# Reshaping a minibinder for SWR1-complex protein 7

The target is SWR1-complex protein 7 from Kluyveromyces lactis.

Target sequence: MSTQNDSIALLLLQITLYHQQELAHADSSLSLDELLVEPIVDNTVVEKFTSHSMVQIYAPELAPLNIRSIKGLISDLFTNTNIQEPKNLITLANHYYSERLNYLQEEKIPELIQQMKDEYRKLAE

Starting binder: MSEIEKFLRRIKEELDNDEKIKEILIEFGKKHPEYLSPESKAFGNPLEPAVDVAKLFIKILKKLS

Structure prediction before any mutation:
């Protein structure tokens, strides 16, 4: 169960989503509902994503990607993410956010709490 | 390191109460954002900070043993 890929996917979706909201706010001729399904991916999205510290630290192979490649990653998320809801930037982002929260709540935090208990047990020896 | 020692002592007192331990980890993360990872800064949920703090505390406990 890898959550690092989920975090990177969530980051890309959030950056893309927020950019669509900004575009629709600035230009009343743009429909946010349409942008959520077919987002405008421009250099703002690419720069924000590839320069983000999460990409630099956890996925440095993605940092040199150009706009065509980033569009491809977003398209892959639409194609490959299996969810029950109609697919758009919001439902896809919610999916990866929920997957991350569930992992932290049900697996990672319990594991770390148990590790702390084990370390205290060692100190008692 | 007095502040970290205080929080570790609080956790030792709550070893039978995982929810209380989680609350203590979240509380520390709010007070001391300098220990937080990029995920904690990017996503705005309390569970990412708790993971970062737990990892810090485990590292410190391992040095004591």
């Amino acid at each position: 169960m890898s959550t690092q890929n989920d975090s990177i996917a969530l980051l890309l979706l959030q950056i893309t989503l927020y950019h669509q909201q900004e575009l629709a706010h600035a230009d009343s001729s743009l429909s946010l509902d349409e942008l959520l399904v077919e987002p405008i991916v421009d250099n703002t999205v690419v720069e924000k994503f590839t320069s983000h510290s999460m990409v630099q630290i956890y996925a440095p192979e993605l940092a040199p990607l150009n706009i065509r490649s980033i569009k491809g990653l977003i398209s892959d998320l639409f194609t490959n993410t299996n969810i029950q809801e109609p697919k758009n930037l919001i439902t896809l982002a919610n999916h990866y956010y929920s997957e991350r929260l569930n992992y932290l709540q049900e697996e990672k935090i319990p594991e770390l709490i148990q590790q702390m208990k084990d370390e205290y047990r060692k100190l008692a020896e | 390191m007095s502040e970290i020692e205080k929080f570790l002592r609080r956790i030792k007192e709550e070893l039978d109460n995982d929810e209380k331990i989680k609350e203590i980890l979240i509380e520390f993360g709010k007070k001391h954002p300098e220990y937080l990872s990029p995920e904690s800064k990017a996503f705005g949920n309390p569970l990412e900070p708790a993971v970062d703090v737990a990892k810090l505390f485990i590292k410190i406990l391992k040095k004591l043993s």

Every structure and outcome here comes from computed predictions, not laboratory measurements.

## Binder helices 3 and 4 and their neighbours

Trial 1 changes the binder's D to W at position 18, E to H at 39 and V to Y at 51. Predicted affinity matches that of the starting design, our current lead. W18 trades a salt bridge with target K117 for wider packing, H39 hydrogen-bonds to target S7, and Y51 exchanges target I109 for L104. These gains and losses may cancel.

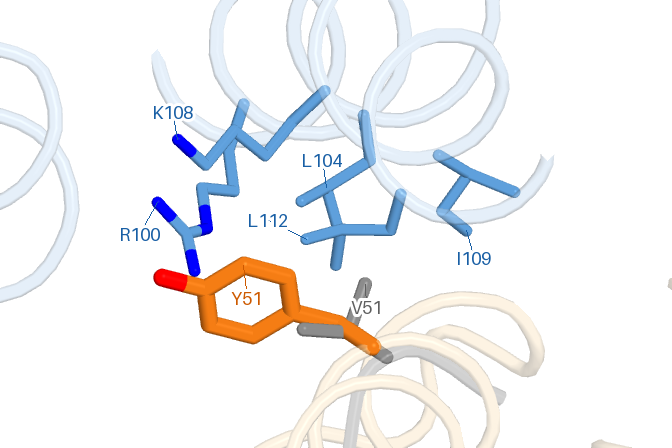
V to Y at position 51, with the old side chain gray, the new one orange, and target residues including L104, K108 and L112 blue. Throughout, dashed lines are the polar contacts of just the one model drawn; the text follows the consensus of the predictions, so the two can differ.

Trial 2 tries K to I at position 12, L to I at 25 and F to N at 43. The computed verdict is an equivalent binder. F43 touches target S7, L10, L11, Q14 and M54, whereas the smaller N43 keeps only L10 and M54. I25 just grazes target M116. The thinner packing carries no evident net cost.

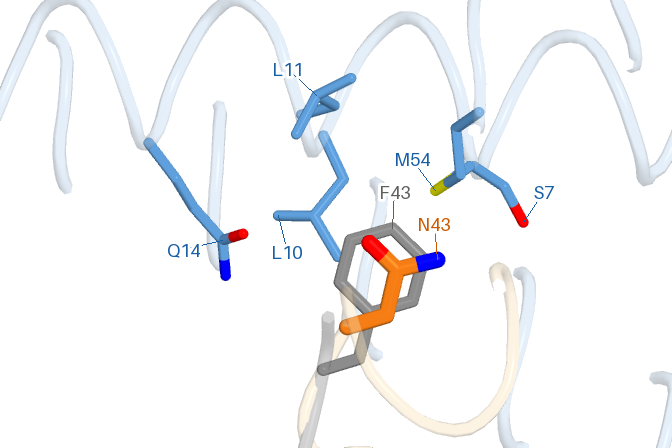
F to N at position 43, beside target S7, L10, L11, Q14 and M54.

Trial 3, L to V at position 47 and K to Q at 55, moves predicted binding in neither direction. The shorter V47 loses target I109, while neutral Q55 removes a positive charge near target K108, possibly compensating.

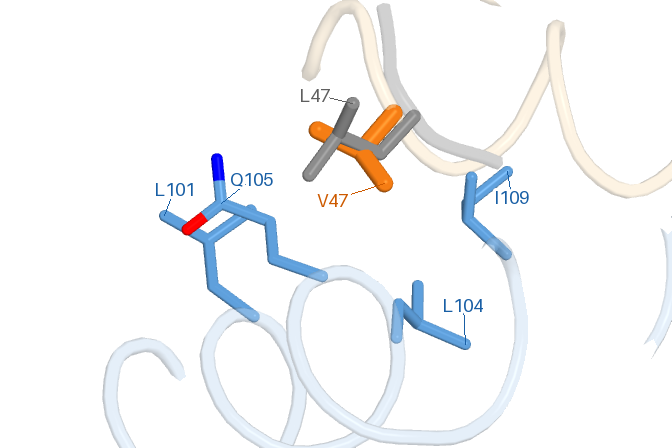
L to V at position 47, beside target L101, L104, Q105 and I109.

After trial 4's A to I at position 42, N to H at 45 and I to L at 58, expected affinity stays level. I42 rests against target H52 and M54, where alanine made little contact, and H45 adds target L104. L58 keeps isoleucine's partners. Extra contact alone is apparently not enough.

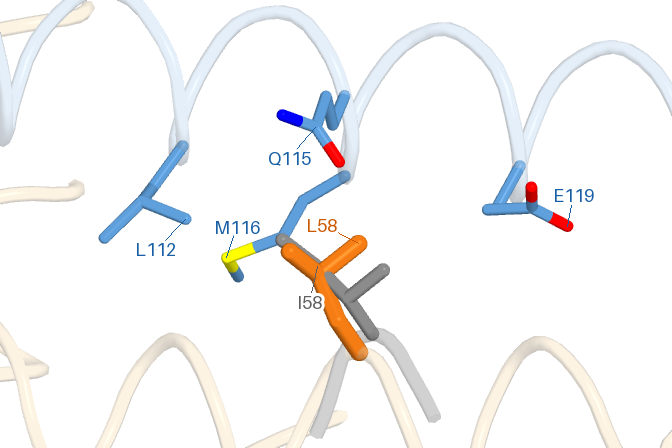
I to L at position 58, near target L112, Q115 and M116.

Trial 5's variant, F to K at position 43 and K to I at 55, is modelled as an equivalent binder. K43 retains only target M54 as a packing partner and approaches the positive target R100. I55 removes the like-charge pairing with target K108, so one repulsion may replace another.

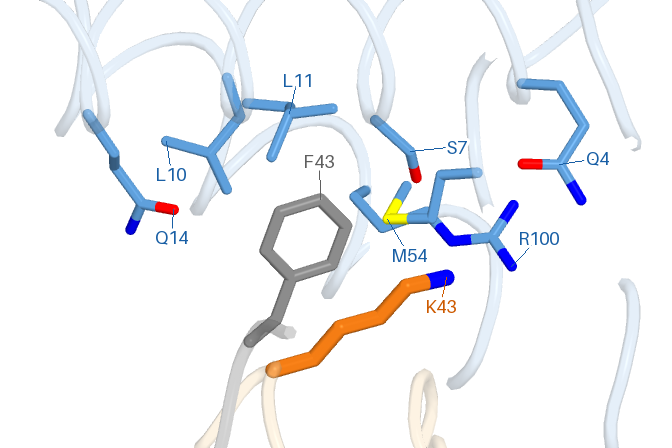
F to K at position 43, with target L10, M54 and R100.

For trial 6, D to Q at position 18 and P to V at 38, the predicted trend is flat. Neutral Q18 gives up the salt bridge to target K117, while V38 reaches target S53 and M54 from a position that had no consistent contact.

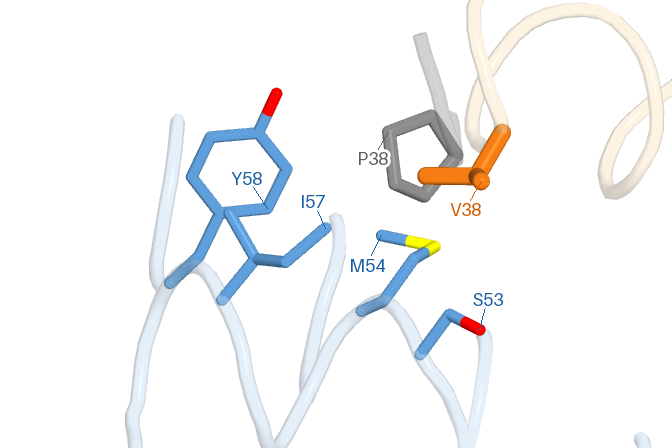
P to V at position 38, near target S53 and M54.

After trial 7's K to L at position 12, F to K at 43 and L to K at 47, predicted affinity falls. L12 still touches target Y120, and K43 again approaches target R100. K47 hydrogen-bonds to target Q105 but brings charge among the target's oily L101, L104 and I109. Since trial 5 tolerates K43, K47 is a plausible but unproven culprit.

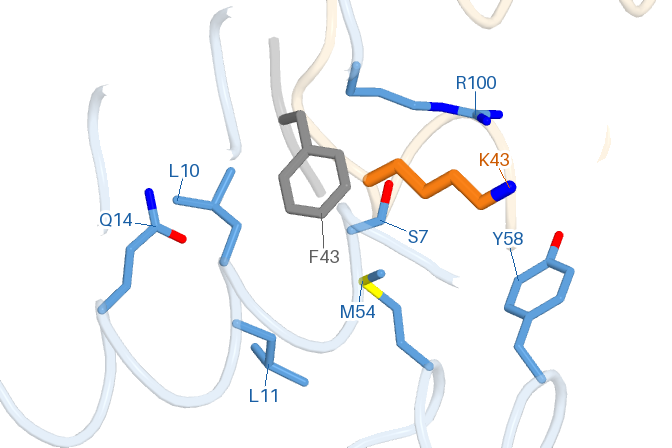
F to K at position 43, with target M54, Y58 and R100.

## Along the target's helix, from I109 to Y120

Trial 8 enlarges L to W at position 25 and I to F at 58. The prediction is an impaired binder. Both rings keep target M116 and reach additional residues, but binder K55 loses target L112 and binder L61 loses M116. The added bulk may displace neighbouring side chains.

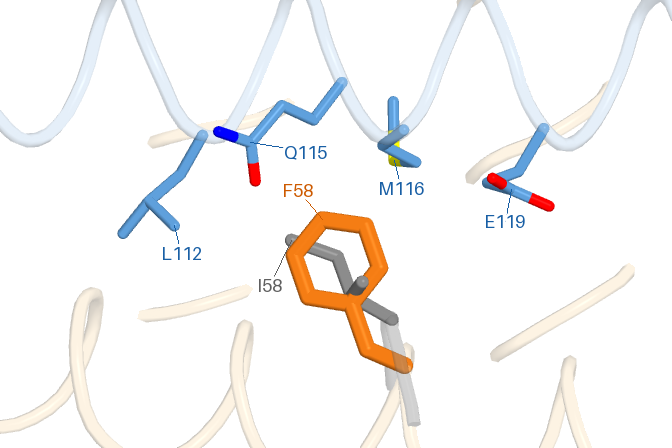
I to F at position 58, beside target L112, Q115, M116 and E119.

Trial 9, K to R at position 12 and K to L at 22, sends predicted binding upward, and both changes enter the current lead. R12 keeps target Y120 and L22 keeps target I109, while binder I11 gains target M116 and Y120. Leucine plausibly suits the hydrophobic I109 better than lysine does, though neither change is tested alone.

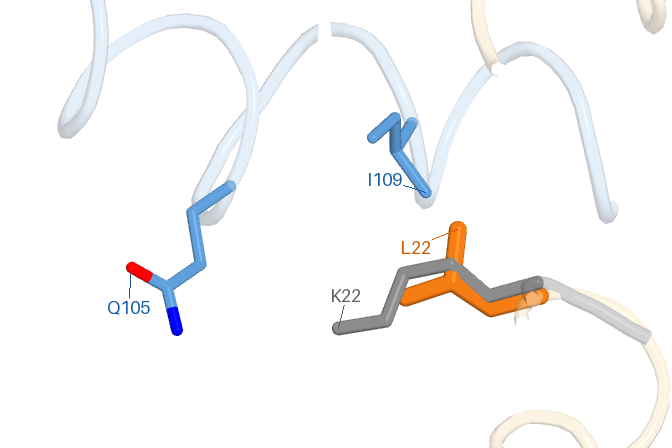
K to L at position 22, near target Q105 and I109.

## The binder's loops and outer surface

After trial 10's P to L at position 38, N to L at 45 and L to Q at 47, expected affinity drops below the current lead's. L38 adds target S53, and L45 adds target R100 and L101. Q47 keeps leucine's partners, but its polar amide may suit that largely hydrophobic patch poorly.

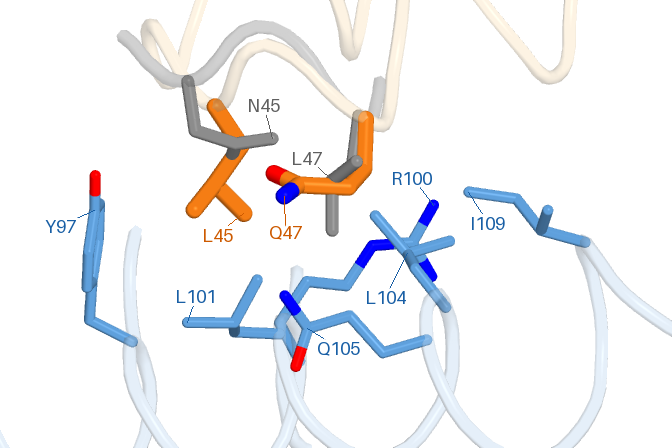
L to Q at position 47 and N to L at 45, near target Y97, L101, L104 and I109.

Trial 11 combines K to E at position 6, N to D at 17 and E to K at 23. The computed verdict is a slightly improved binder, and all three carry forward. None of these positions contacts the target consistently, before or after, so contacts do not explain the gain.

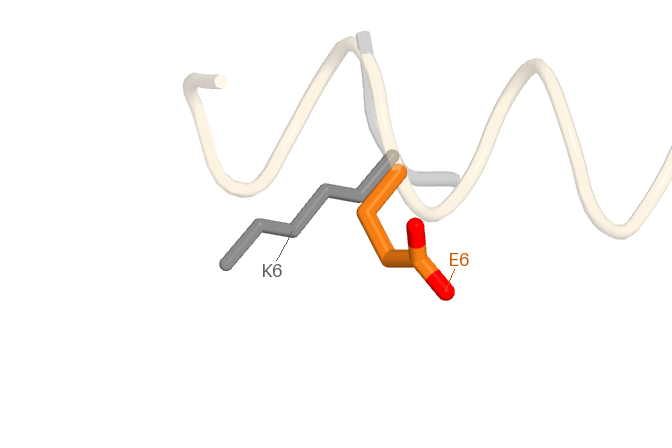
K to E at position 6, with no target residue close enough to show.

Trial 12 changes K to E at position 23, N to H at 45 and I to L at 58, leaving predicted binding about where it is. Position 23 stays off the interface, H45 adds target Y97, and L58 loses target L112. The current lead stands.

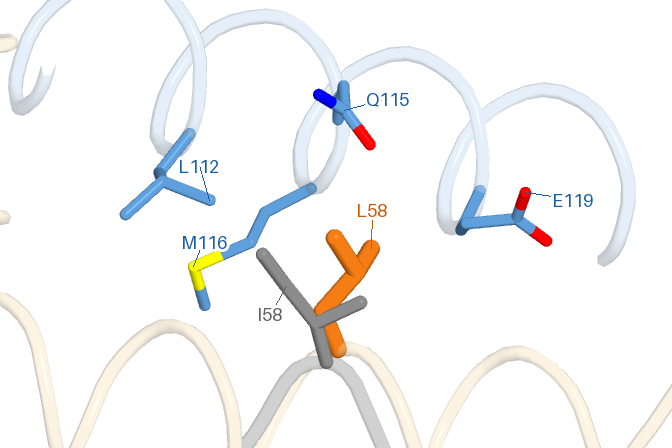
I to L at position 58, beside target L112, Q115 and M116.

## The patches around target M54 and Y120

After trial 13's F to R at position 43 and K to H at 62, predicted affinity falls sharply. R43 loses target S7, L10 and Q14 and puts positive charge near target R100. H62 hardly reaches lysine's former partner, target E119, and binder E39 loses its hydrogen bond to target Y58. Trial 5 tolerates a positive residue at 43, so these losses may act together.

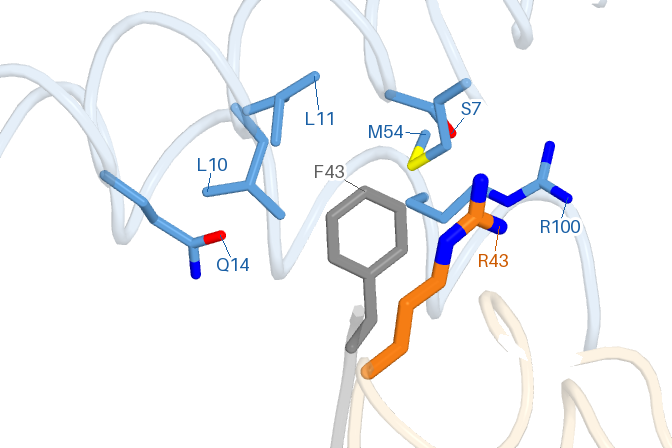
F to R at position 43, with target S7, L10, Q14, M54 and R100.

Trial 14's variant has L to A at position 8, R to V at 12 and L to K at 47. It is modelled as a weaker binder. A8 and V12 both touch target Y120. K47 hydrogen-bonds to target Q105 but loses target L101, again suggesting that this bond is a poor substitute for hydrophobic packing.

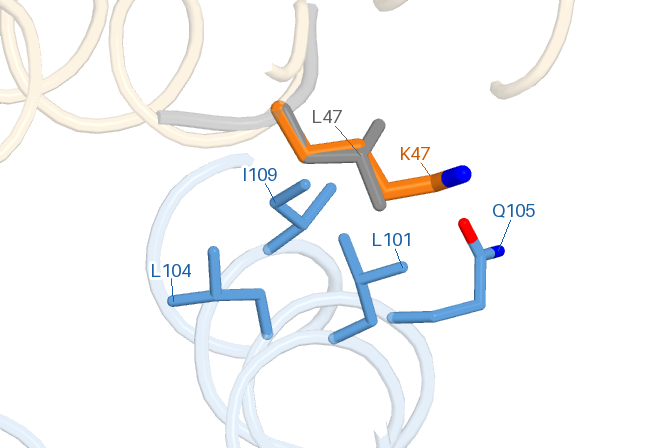
L to K at position 47, beside target L101, L104, Q105 and I109.

Trial 15, L to K at position 8 and R to K at 12, nudges predicted binding slightly downward. Position 8 keeps its backbone hydrogen bond to target Y120, and position 12 still lies against that tyrosine. The contacts offer no clear reason for the dip.

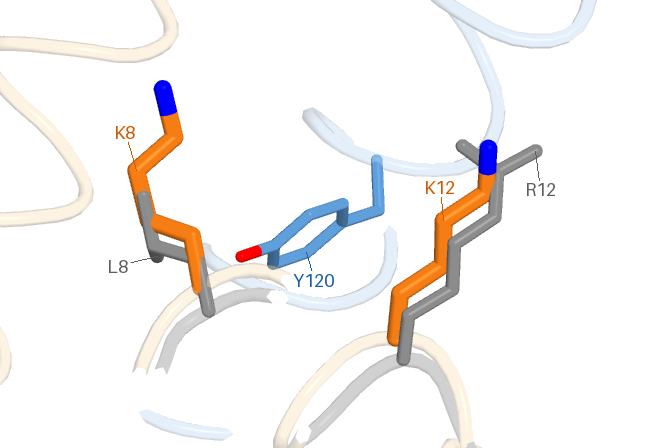
L to K at position 8 and R to K at 12, beside target Y120.

## Back to binder helices 3 and 4

After trial 16's K to W at position 55 and I to V at 58, expected affinity is on par with the current lead's. W55 keeps target L112 and removes the like charge near target K108, while the smaller V58 loses L112, perhaps an even trade.

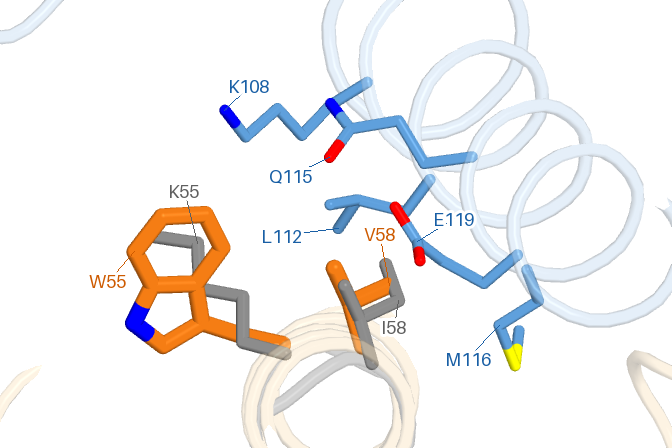
K to W at position 55 and I to V at 58, near target K108, L112 and M116.

Trial 17 pairs R to L at position 12 with F to K at 43. The computed verdict is an impaired binder. L12 keeps target Y120, but binder L8 loses its backbone hydrogen bond there. K43 sheds most of phenylalanine's packing and sits near target R100. Either change could contribute.

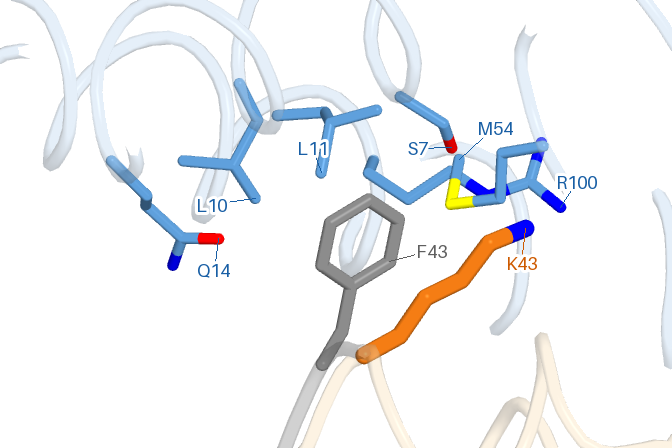
F to K at position 43, near target L10, Q14, M54 and R100.

Trial 18, P to A at position 49 and V to A at 53, tilts predicted binding slightly upward, and both changes are kept. Neither position has a consistent target contact, though binder I21 gains target M116 and a few other contacts lapse. Alanine favors helices, so the benefit may come indirectly through binder helix 4.

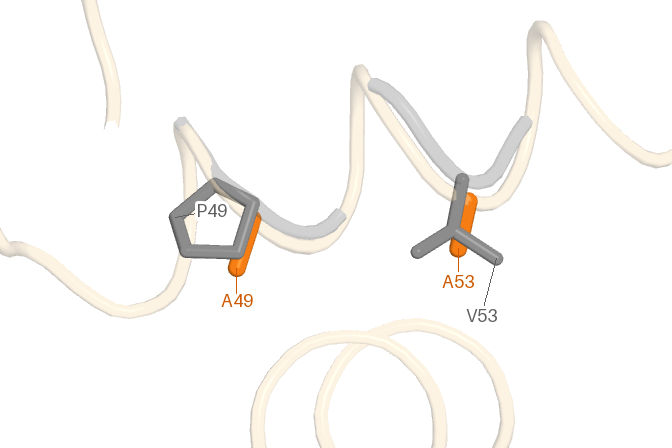
P to A at position 49 and V to A at 53, with no target residue near enough to draw.

## The whole interface

The best design is trial 18's, combining the changes from trials 9, 11 and 18. It is predicted to bind far better than the start, with a confidently modelled interface.

Final binder: MSEIEEFLRRIREELDDDEKILKILIEFGKKHPEYLSPESKAFGNPLEAAVDAAKLFIKILKKLS

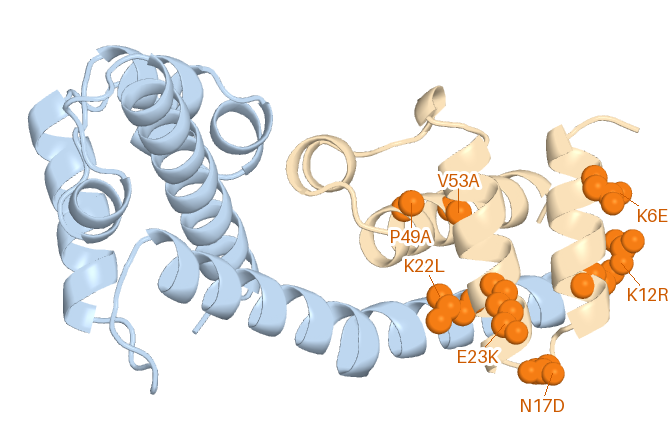
The final complex, with the target pale blue, the binder pale orange and side chains that differ from the start as orange spheres.

The predictions favor a mostly hydrophobic face along the target's helical stretch from L104 to L123. Binder L22, L47 and V51 meet target I109, while binder I11, I21, L25, F57 and I58 surround target M116. Binder R12, which arrives alongside L22, lies against target Y120. Binder D18 and E48 form salt bridges with target K117 and R100, though D18 appears replaceable. On a second patch, binder F43 covers target L10, L11 and M54, and binder E39 hydrogen-bonds to target Y58.

The predictions also favor keeping binder position 47 nonpolar, 25 and 58 medium-sized and aliphatic, and 43 aromatic, although some variants without F43 hold level. Position 55 is permissive. They disfavor designs with lysine or glutamine at 47, large rings at both 25 and 58, and usually positive charge at 43. Because every trial bundles changes, each of these preferences remains an inference.